The site in this talk poses a mixed chemical problem. Its core is greasy and aromatic, which calls for snug nonpolar packing, but lysines ring it, and they reward negative charge. Beside them runs a strand edge whose polar groups want hydrogen bonds. A small helical binder has to answer all three at once.

The target was a YCII-related domain-containing protein from Candidatus Roizmanbacteria, and the binder was an 80-residue minibinder. Structures and binding effects alike were computed, by a model that predicted the complex and judged its interface; nothing was measured.

Target sequence: MKYFVITYIHADIVGWKKYLPTHVFYLHKLSENGTLVISGPFISTPHKSAMFILLTDSQEKAIKLIKKDPLMIHGLVSEYTIAEWNPIFGAFELKKNK

Starting binder sequence: SVEELEEEVKDMNESEVKEVVKEYFRKKVKEKKPKTPEDMKEVLSEVGKVMVRLFVKAGLLPEEAKKMDPLDMLFDMFGQ

Co-folded model of the target and the binder:
């Protein structure tokens, strides 16, 4: 299992309100099965943007999960990034070792 | 209760009240165990109403804000 840090950027939020409940429900399901590690929006950025971390077997699987996000399906994510993340230090390390 | 949260937030700033709202959301999801997107919409609508009540009580929004669409209140917290 590997950690992947994903960022979203939203240039157009007109449809956001319509798909927010469906998007939050999708994240909830990923959280229930242990795939979604953490998620939240960035604050005080020029465009609406967010970061989340997935725990999956591969980058390909992480990308497949992103493409199932209702915000991605409905064209509300203008850009995304993905990078494998190796957590070394901090409160996340302590929680993982318990 | 929400009434207890209203008393708690009276002297809080915006950032502190948002933390209270996030905790309320997490608790409500655990309690309601939404099984459909419609269930989650109901949870989000309730959380949005509570957010307005807490912001009004903290002096961050006027009483008239209680007429807003609850989902609009959540835009900054969940708008990803």
């Amino acid at each position: 299992m590997k950690y992947f840090v994903i960022t979203y950027i939203h240039a157009d939020i007109v449809g956001w309100k319509k798909y927010l409940p469906t998007h939050v429900f999708y994240l909830h399901k990923l959280s229930e099965n242990g795939t979604l590690v953490i998620s939240g929006p960035f604050i005080s950025t020029p465009h609406k943007s967010a970061m989340f971390i997935l725990l999956t077997d591969s980058q390909e699987k992480a990308i497949k999960l992103i493409k199932k996000d209702p915000l991605m399906i409905h064209g509300l994510v203008s850009e995304y990034t993905i990078a494998e993340w190796n957590p070394i230090f901090g409160a996340f390390e302590l929680k993982k070792n318990k | 209760s929400v009434e207890e949260l209203e008393e708690e937030v009276k002297d809080m700033n915006e950032s502190e009240v948002k933390e209270v709202v996030k905790e309320y959301f997490r608790k409500k999801v655990k309690e309601k165990k939404p099984k459909t997107p419609e269930d989650m919409k109901e949870v989000l609508s309730e959380v949005g109403k509570v957010m307005v009540r807490l912001f009004v009580k903290a002096g961050l929004l006027p009483e008239e804000a209680k007429k807003m669409d609850p989902l609009d209140m959540l835009f900054d917290m969940f708008g990803q």

In the starting model, the binder's Met40 sat on target Val24, Phe25 and His28, while its Leu44 covered Pro21 and Val24. Binder Phe75 lay against Ile13, Trp16 and Lys48. Binder Asp69 and Asp72 formed salt bridges with Lys17, and Asp76 formed one with Lys48. At the chain's end, Gln80 hydrogen-bonded to His10 and Ser39. Each trial changed the parent sequence, meaning the best design up to that point.

## Trial 1: F25E and F75V

The substitutions F25E and F75V came out far behind in the prediction, so the parent sequence stayed. Binder Phe25 had only grazed target Val24, and Glu25 touched nothing steadily. At position 75, Val traded Ile13 and Lys48 for Lys17 and Leu20, keeping Trp16. The salt bridge from binder Asp72 to Lys17 also disappeared, though Asp76 picked up that lysine in place of Lys48. Losing an aromatic ring at 75 probably hurt, but the two substitutions were not separated.

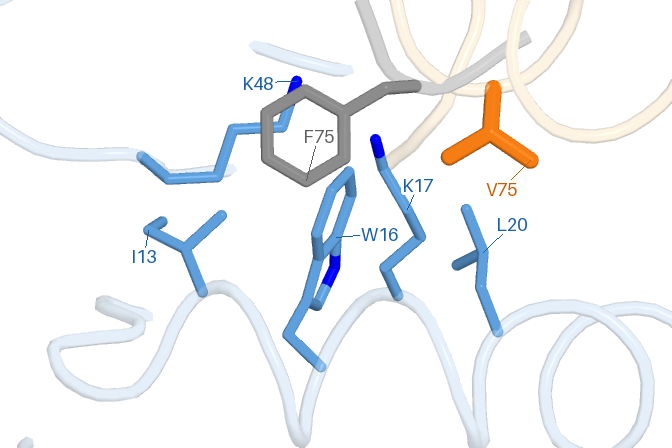
Binder substitution F75V, with the old side chain in gray, the new one in orange, and target Ile13, Trp16, Lys17, Leu20 and Lys48 in blue. In every panel, a dashed line is a polar contact in that particular model; the text goes by what most predictions agree on, which may be fewer bonds.

## Trial 2: F25M and Q80R

With F25M and Q80R, computed binding went down, and the parent sequence was kept. Met25 lost the light touch on target Val24. Gln80 had hydrogen-bonded to Ser39 and His10 and rested on Gly40 and Ala50; Arg80 only brushed Pro41. A positive charge near the target's lysines was probably a poor exchange for a neutral side chain that could hydrogen-bond.

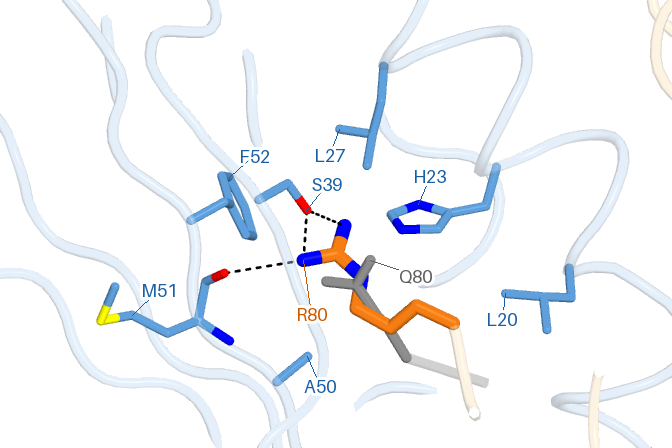
Binder substitution Q80R near target Ser39, Ala50, Leu20, His23 and Leu27.

## Trial 3: M40F, L71F and F78M

Predicted affinity decreased sharply with M40F, L71F and F78M, and the parent sequence carried on. Before the change, binder Met40 covered Val24, Phe25 and His28, Leu71 lay on Lys17, and Phe78 lightly met Trp16, Leu20 and Val24. The model could not place the new side chains dependably, so their contacts cannot be read. One guess is that flexible Met40 fitted its pocket better than a rigid ring.

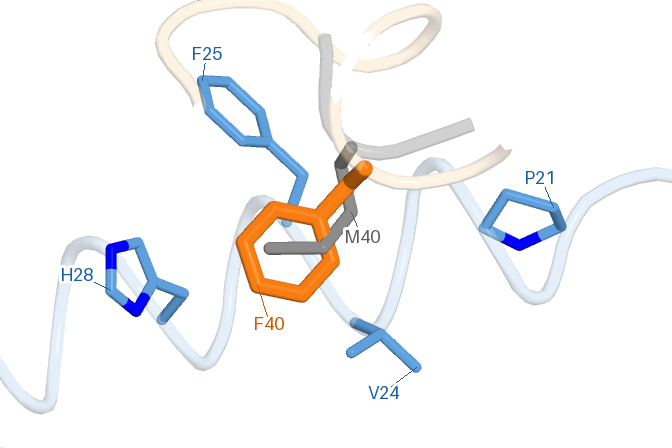
Binder substitution M40F facing target Pro21, Val24, Phe25 and His28.

## Trial 4: K35F, P37H and M77W

K35F, P37H and M77W together were expected to reduce affinity by a large margin, leaving the parent sequence in place. There were local gains: Phe35 settled on target His28, and His37 hydrogen-bonded to Thr22. But His37 gave up Pro37's contact with target Phe25, and elsewhere Asp76 lost its salt bridge with Lys48. Trp77 added only a faint touch on Ile43. Polar His was perhaps a weaker partner for the Phe25 ring than Pro.

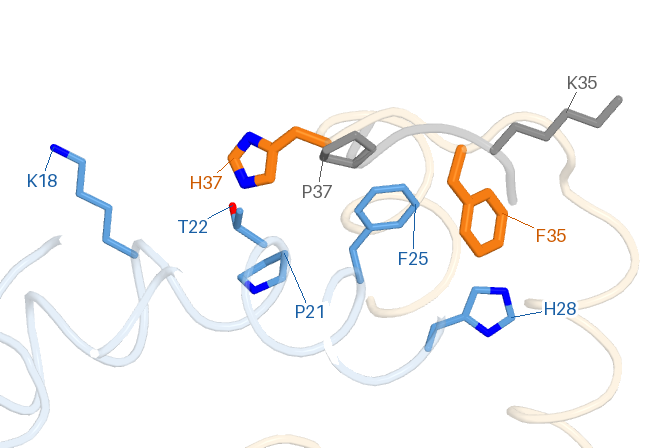
Binder substitutions K35F and P37H near target Pro21, Thr22, Phe25 and His28.

## Trial 5: M40R and D72S

M40R and D72S fell far behind in the prediction, and the parent sequence was retained. Met40 had packed against Val24, Phe25 and His28, and binder Asp72 had been paired with Lys17. Neither new side chain was placed with confidence. The chemistry still suggests a reason: one substitution put a charge into a greasy pocket, and the other removed a negative charge facing a lysine.

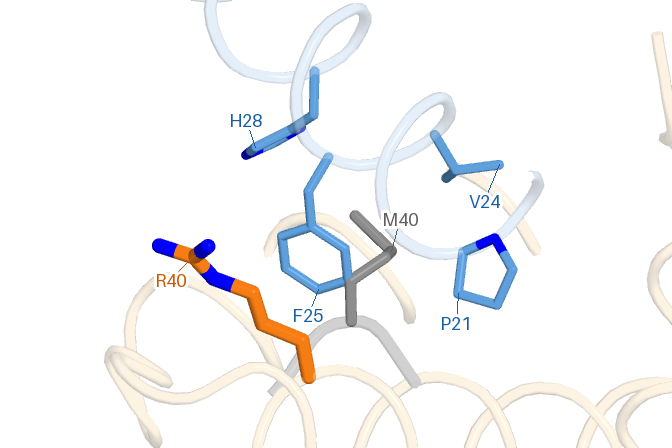
Binder substitution M40R facing target Pro21, Val24, Phe25 and His28.

## Trial 6: P34M and F75Y

P34M and F75Y came out ahead in the prediction and became the new parent sequence. Pro34 had only skimmed target Phe25 and His28, whereas Met34 packed on both. Tyr75 left Ile13, Trp16 and Lys48 for Lys17, Leu20 and Pro21. Around them, binder Asp76 switched its salt bridge from Lys48 to Lys17, and the backbone of Gly79 hydrogen-bonded to Lys48. Tyr probably suited this mixed surface by pairing a ring with a polar hydroxyl, though the trial could not divide the credit.

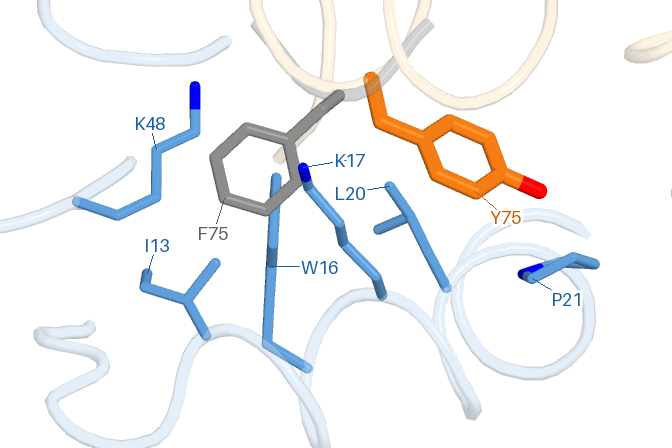
Binder substitution F75Y near target Trp16, Lys17, Leu20, Pro21 and Lys48.

## Trial 7: S1G and T36S

For S1G and T36S, predicted affinity was essentially unchanged, and the parent sequence stayed. Position 1 had no steady contact with the target before or after. Ser36, like Thr36, only grazed target Phe25. With so little interface altered, a flat result was unsurprising.

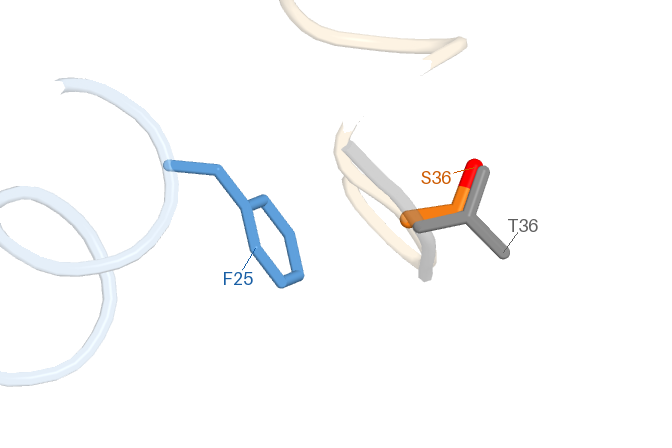
Binder substitution T36S beside target Phe25.

## Trial 8: K35R, D76L and F78Y

Computed binding went down steeply with K35R, D76L and F78Y, so the parent sequence held. Arg35 kept Lys35's light touch on target Phe25, and Tyr78 merely brushed Pro41 and Ile43. Leu76 reached nothing steadily, where Asp76 had formed a salt bridge with Lys17. Binder Tyr75 also came off Pro21. The lost negative charge was a likely contributor, though three substitutions moved together.

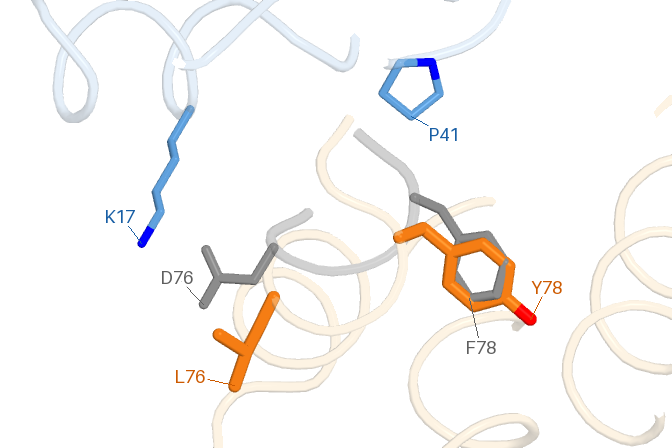
Binder substitutions D76L and F78Y near target Lys17 and Pro41.

## Trial 9: M34V, L44Y and Y75W

M34V, L44Y and Y75W were expected to reduce affinity greatly; the parent sequence was unchanged. Val34 still packed on target Phe25 and His28. Tyr44 swapped Leu44's contact with Pro21 for one with Val24. Trp75 kept all of Tyr75's partners and added Trp16, so contacts alone do not explain the drop. Perhaps the larger side chains fitted less comfortably.

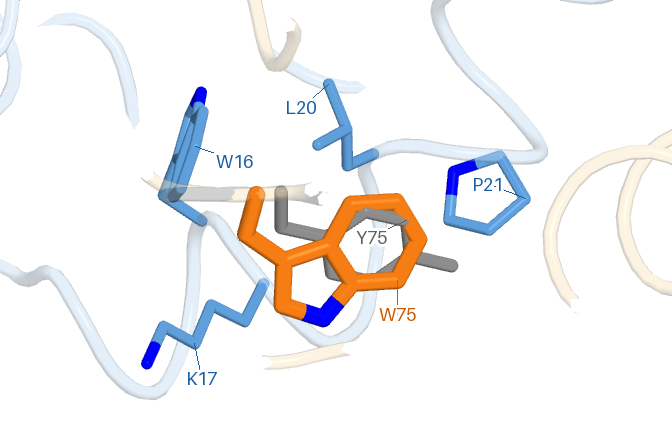
Binder substitution Y75W against target Trp16, Lys17, Leu20 and Pro21.

## Trial 10: M34P and T36S

M34P and T36S left the prediction about level, and the parent sequence remained. Pro34 returned to skimming target Phe25 and His28, where Met34 had packed, while Ser36 again just touched Phe25. Met34's extra contact therefore seemed to matter little, which hints that F75Y did more of the work in Trial 6.

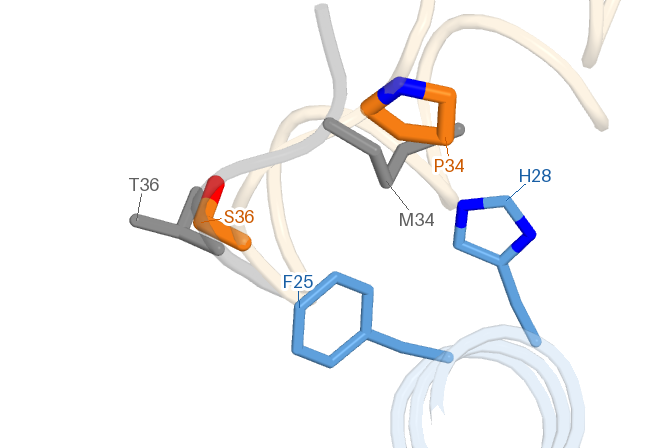
Binder substitutions M34P and T36S near target Phe25 and His28.

## Trial 11: M34P and K41Q

With M34P and K41Q, predicted affinity decreased, and the parent sequence was kept. Pro34 held His28 but lost Phe25. Gln41 stayed on target Pro21, just as Lys41 had. Since M34P had cost little in Trial 10, suspicion falls on K41Q, but the listed contacts do not show why.

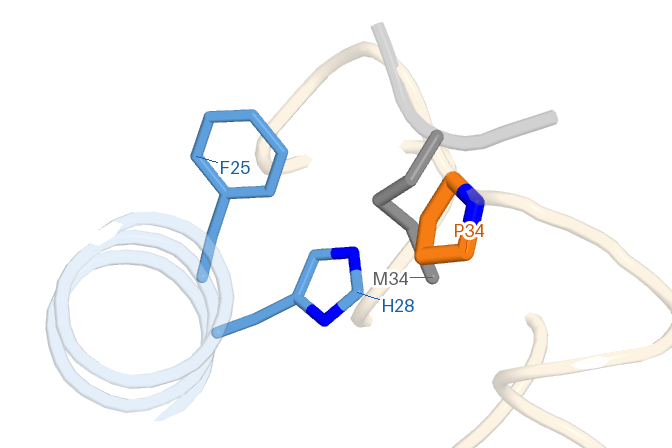
Binder substitution M34P beside target Phe25 and His28.

## Trial 12: F25W, K41V and L44V

F25W, K41V and L44V came out far behind, and the parent sequence survived. Trp25 packed more firmly on target Val24, and Val41 kept Lys41's contact with Pro21. Val44, however, lost Leu44's hold on Pro21, and binder Pro37 let go of Thr22. The shorter Val44 probably could not fill Leu's place.

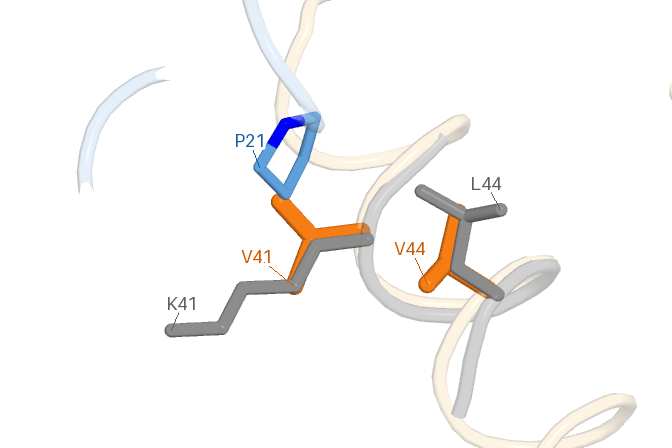
Binder substitutions K41V and L44V near target Pro21.

## Trial 13: P37L and Y75W

P37L and Y75W brought a large fall in computed binding, so the parent sequence stayed. Leu37 kept Pro37's contacts with Thr22 and Phe25. Trp75 again gained contacts, this time with Trp16 and Val24. Yet binder Val29 came off His28, and the hydrogen bond from Gly79's backbone to Lys48 was lost. Trp's extra bulk may have disturbed its surroundings.

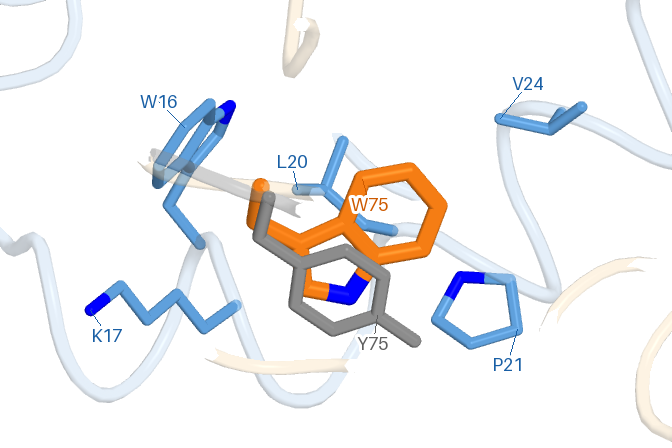
Binder substitution Y75W against target Trp16, Lys17, Leu20, Pro21 and Val24.

## Trial 14: P37S, M40S and D76Q

P37S, M40S and D76Q were expected to reduce affinity strongly, and the parent sequence was retained. They replaced Pro37 on Thr22 and Phe25, Met40 on Val24, Phe25 and His28, and Asp76 paired with Lys17. No new side chain had a dependable position. Less greasy surface and one fewer negative charge would fit the result.

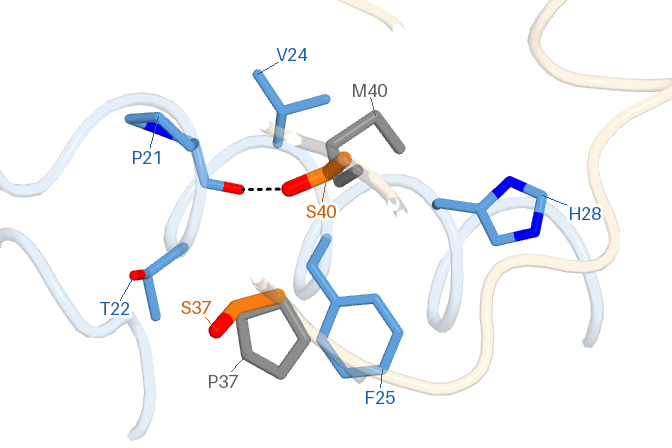
Binder substitutions P37S and M40S near target Pro21, Thr22, Val24, Phe25 and His28.

## Trial 15: T36S, L61N and M68R

T36S, L61N and M68R were expected to enhance affinity, and they became the new parent sequence. The contacts do not explain it: Ser36 still only grazed target Phe25, and positions 61 and 68 touched nothing steadily before or after. T36S had twice accompanied flat results, so L61N or M68R may have mattered more, but neither was tested alone.

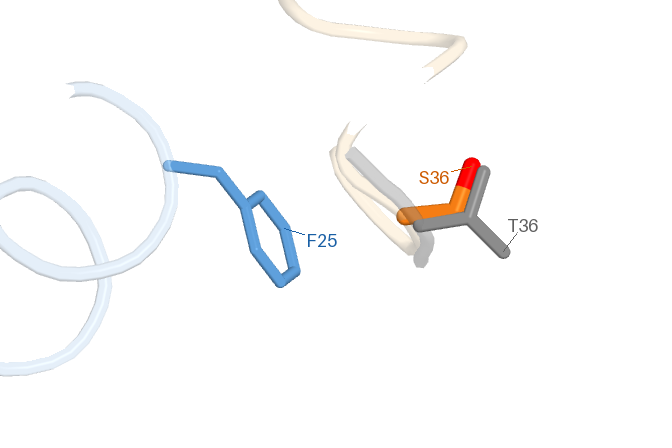
Binder substitution T36S beside target Phe25.

## Trial 16: Y75Q, D76N and M77H

Y75Q, D76N and M77H fell far behind in the prediction, and the parent sequence stood. Gln75 hydrogen-bonded to the backbone of Lys17 and stayed on Leu20, but lost Pro21. Asn76 kept a hydrogen bond to Lys17 without the charge of a salt bridge. His77 only brushed Pro41 and Ile43. Losing both the ring and the charge probably outweighed the new hydrogen bonds.

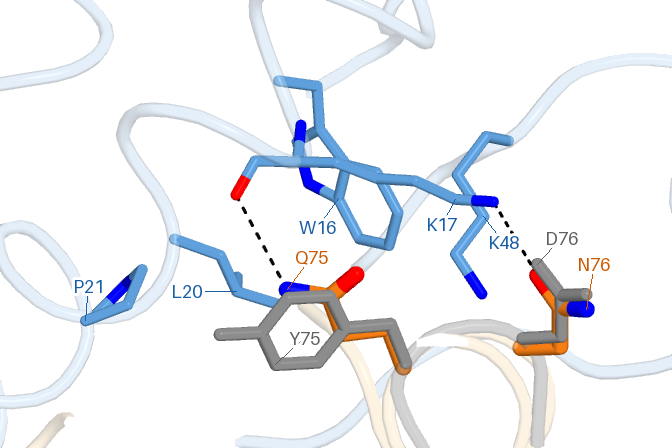
Binder substitutions Y75Q and D76N near target Trp16, Lys17, Leu20, Pro21 and Lys48.

## The final design

The best design was the parent sequence from Trial 15, carrying P34M, T36S, L61N, F75Y and M68R. Its predicted affinity was far above that of the starting binder.

Final binder sequence: SVEELEEEVKDMNESEVKEVVKEYFRKKVKEKKMKSPEDMKEVLSEVGKVMVRLFVKAGLNPEEAKKRDPLDMLYDMFGQ

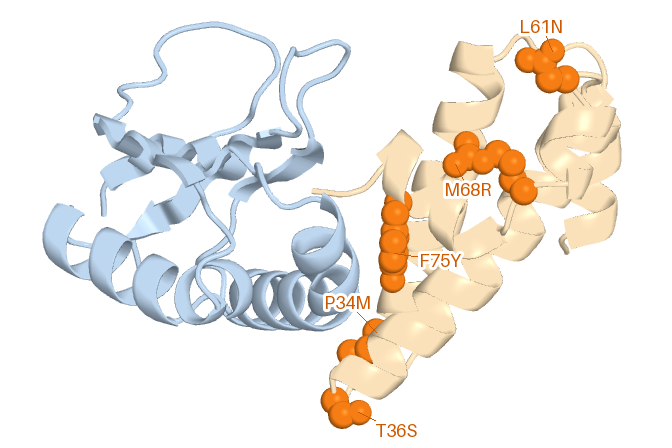
The whole final complex, with the target in pale blue, the binder in pale orange, and the side chains that differ from the start as orange spheres.

## What this target wants from a binder

The predictions favor a flexible, greasy Met at binder position 40, over target Val24, Phe25 and His28; Phe, Arg and Ser there all sat in failing combinations. They favor Leu44 against Pro21, with both Val and Tyr faring badly in company, and Pro37 beside Thr22 and Phe25.

At position 75, Tyr looks best: Val, Trp and Gln all appeared in large losses, and Phe belonged to the weaker starting design. Asp72 and Asp76 should keep their negative charges facing Lys17, since every neutral replacement came with a steep drop. Gln80 is worth keeping for its hydrogen bonds along the strand edge, and Lys41 is safer left alone, for reasons the contacts do not reveal.

Positions 34 and 36 look tolerant. What the predictions advise against is charge in the greasy pocket, lost acids near Lys17, and bulk added merely to gain contacts. Most of these substitutions traveled together, so each lesson remains a hypothesis for single-substitution tests and, eventually, the bench.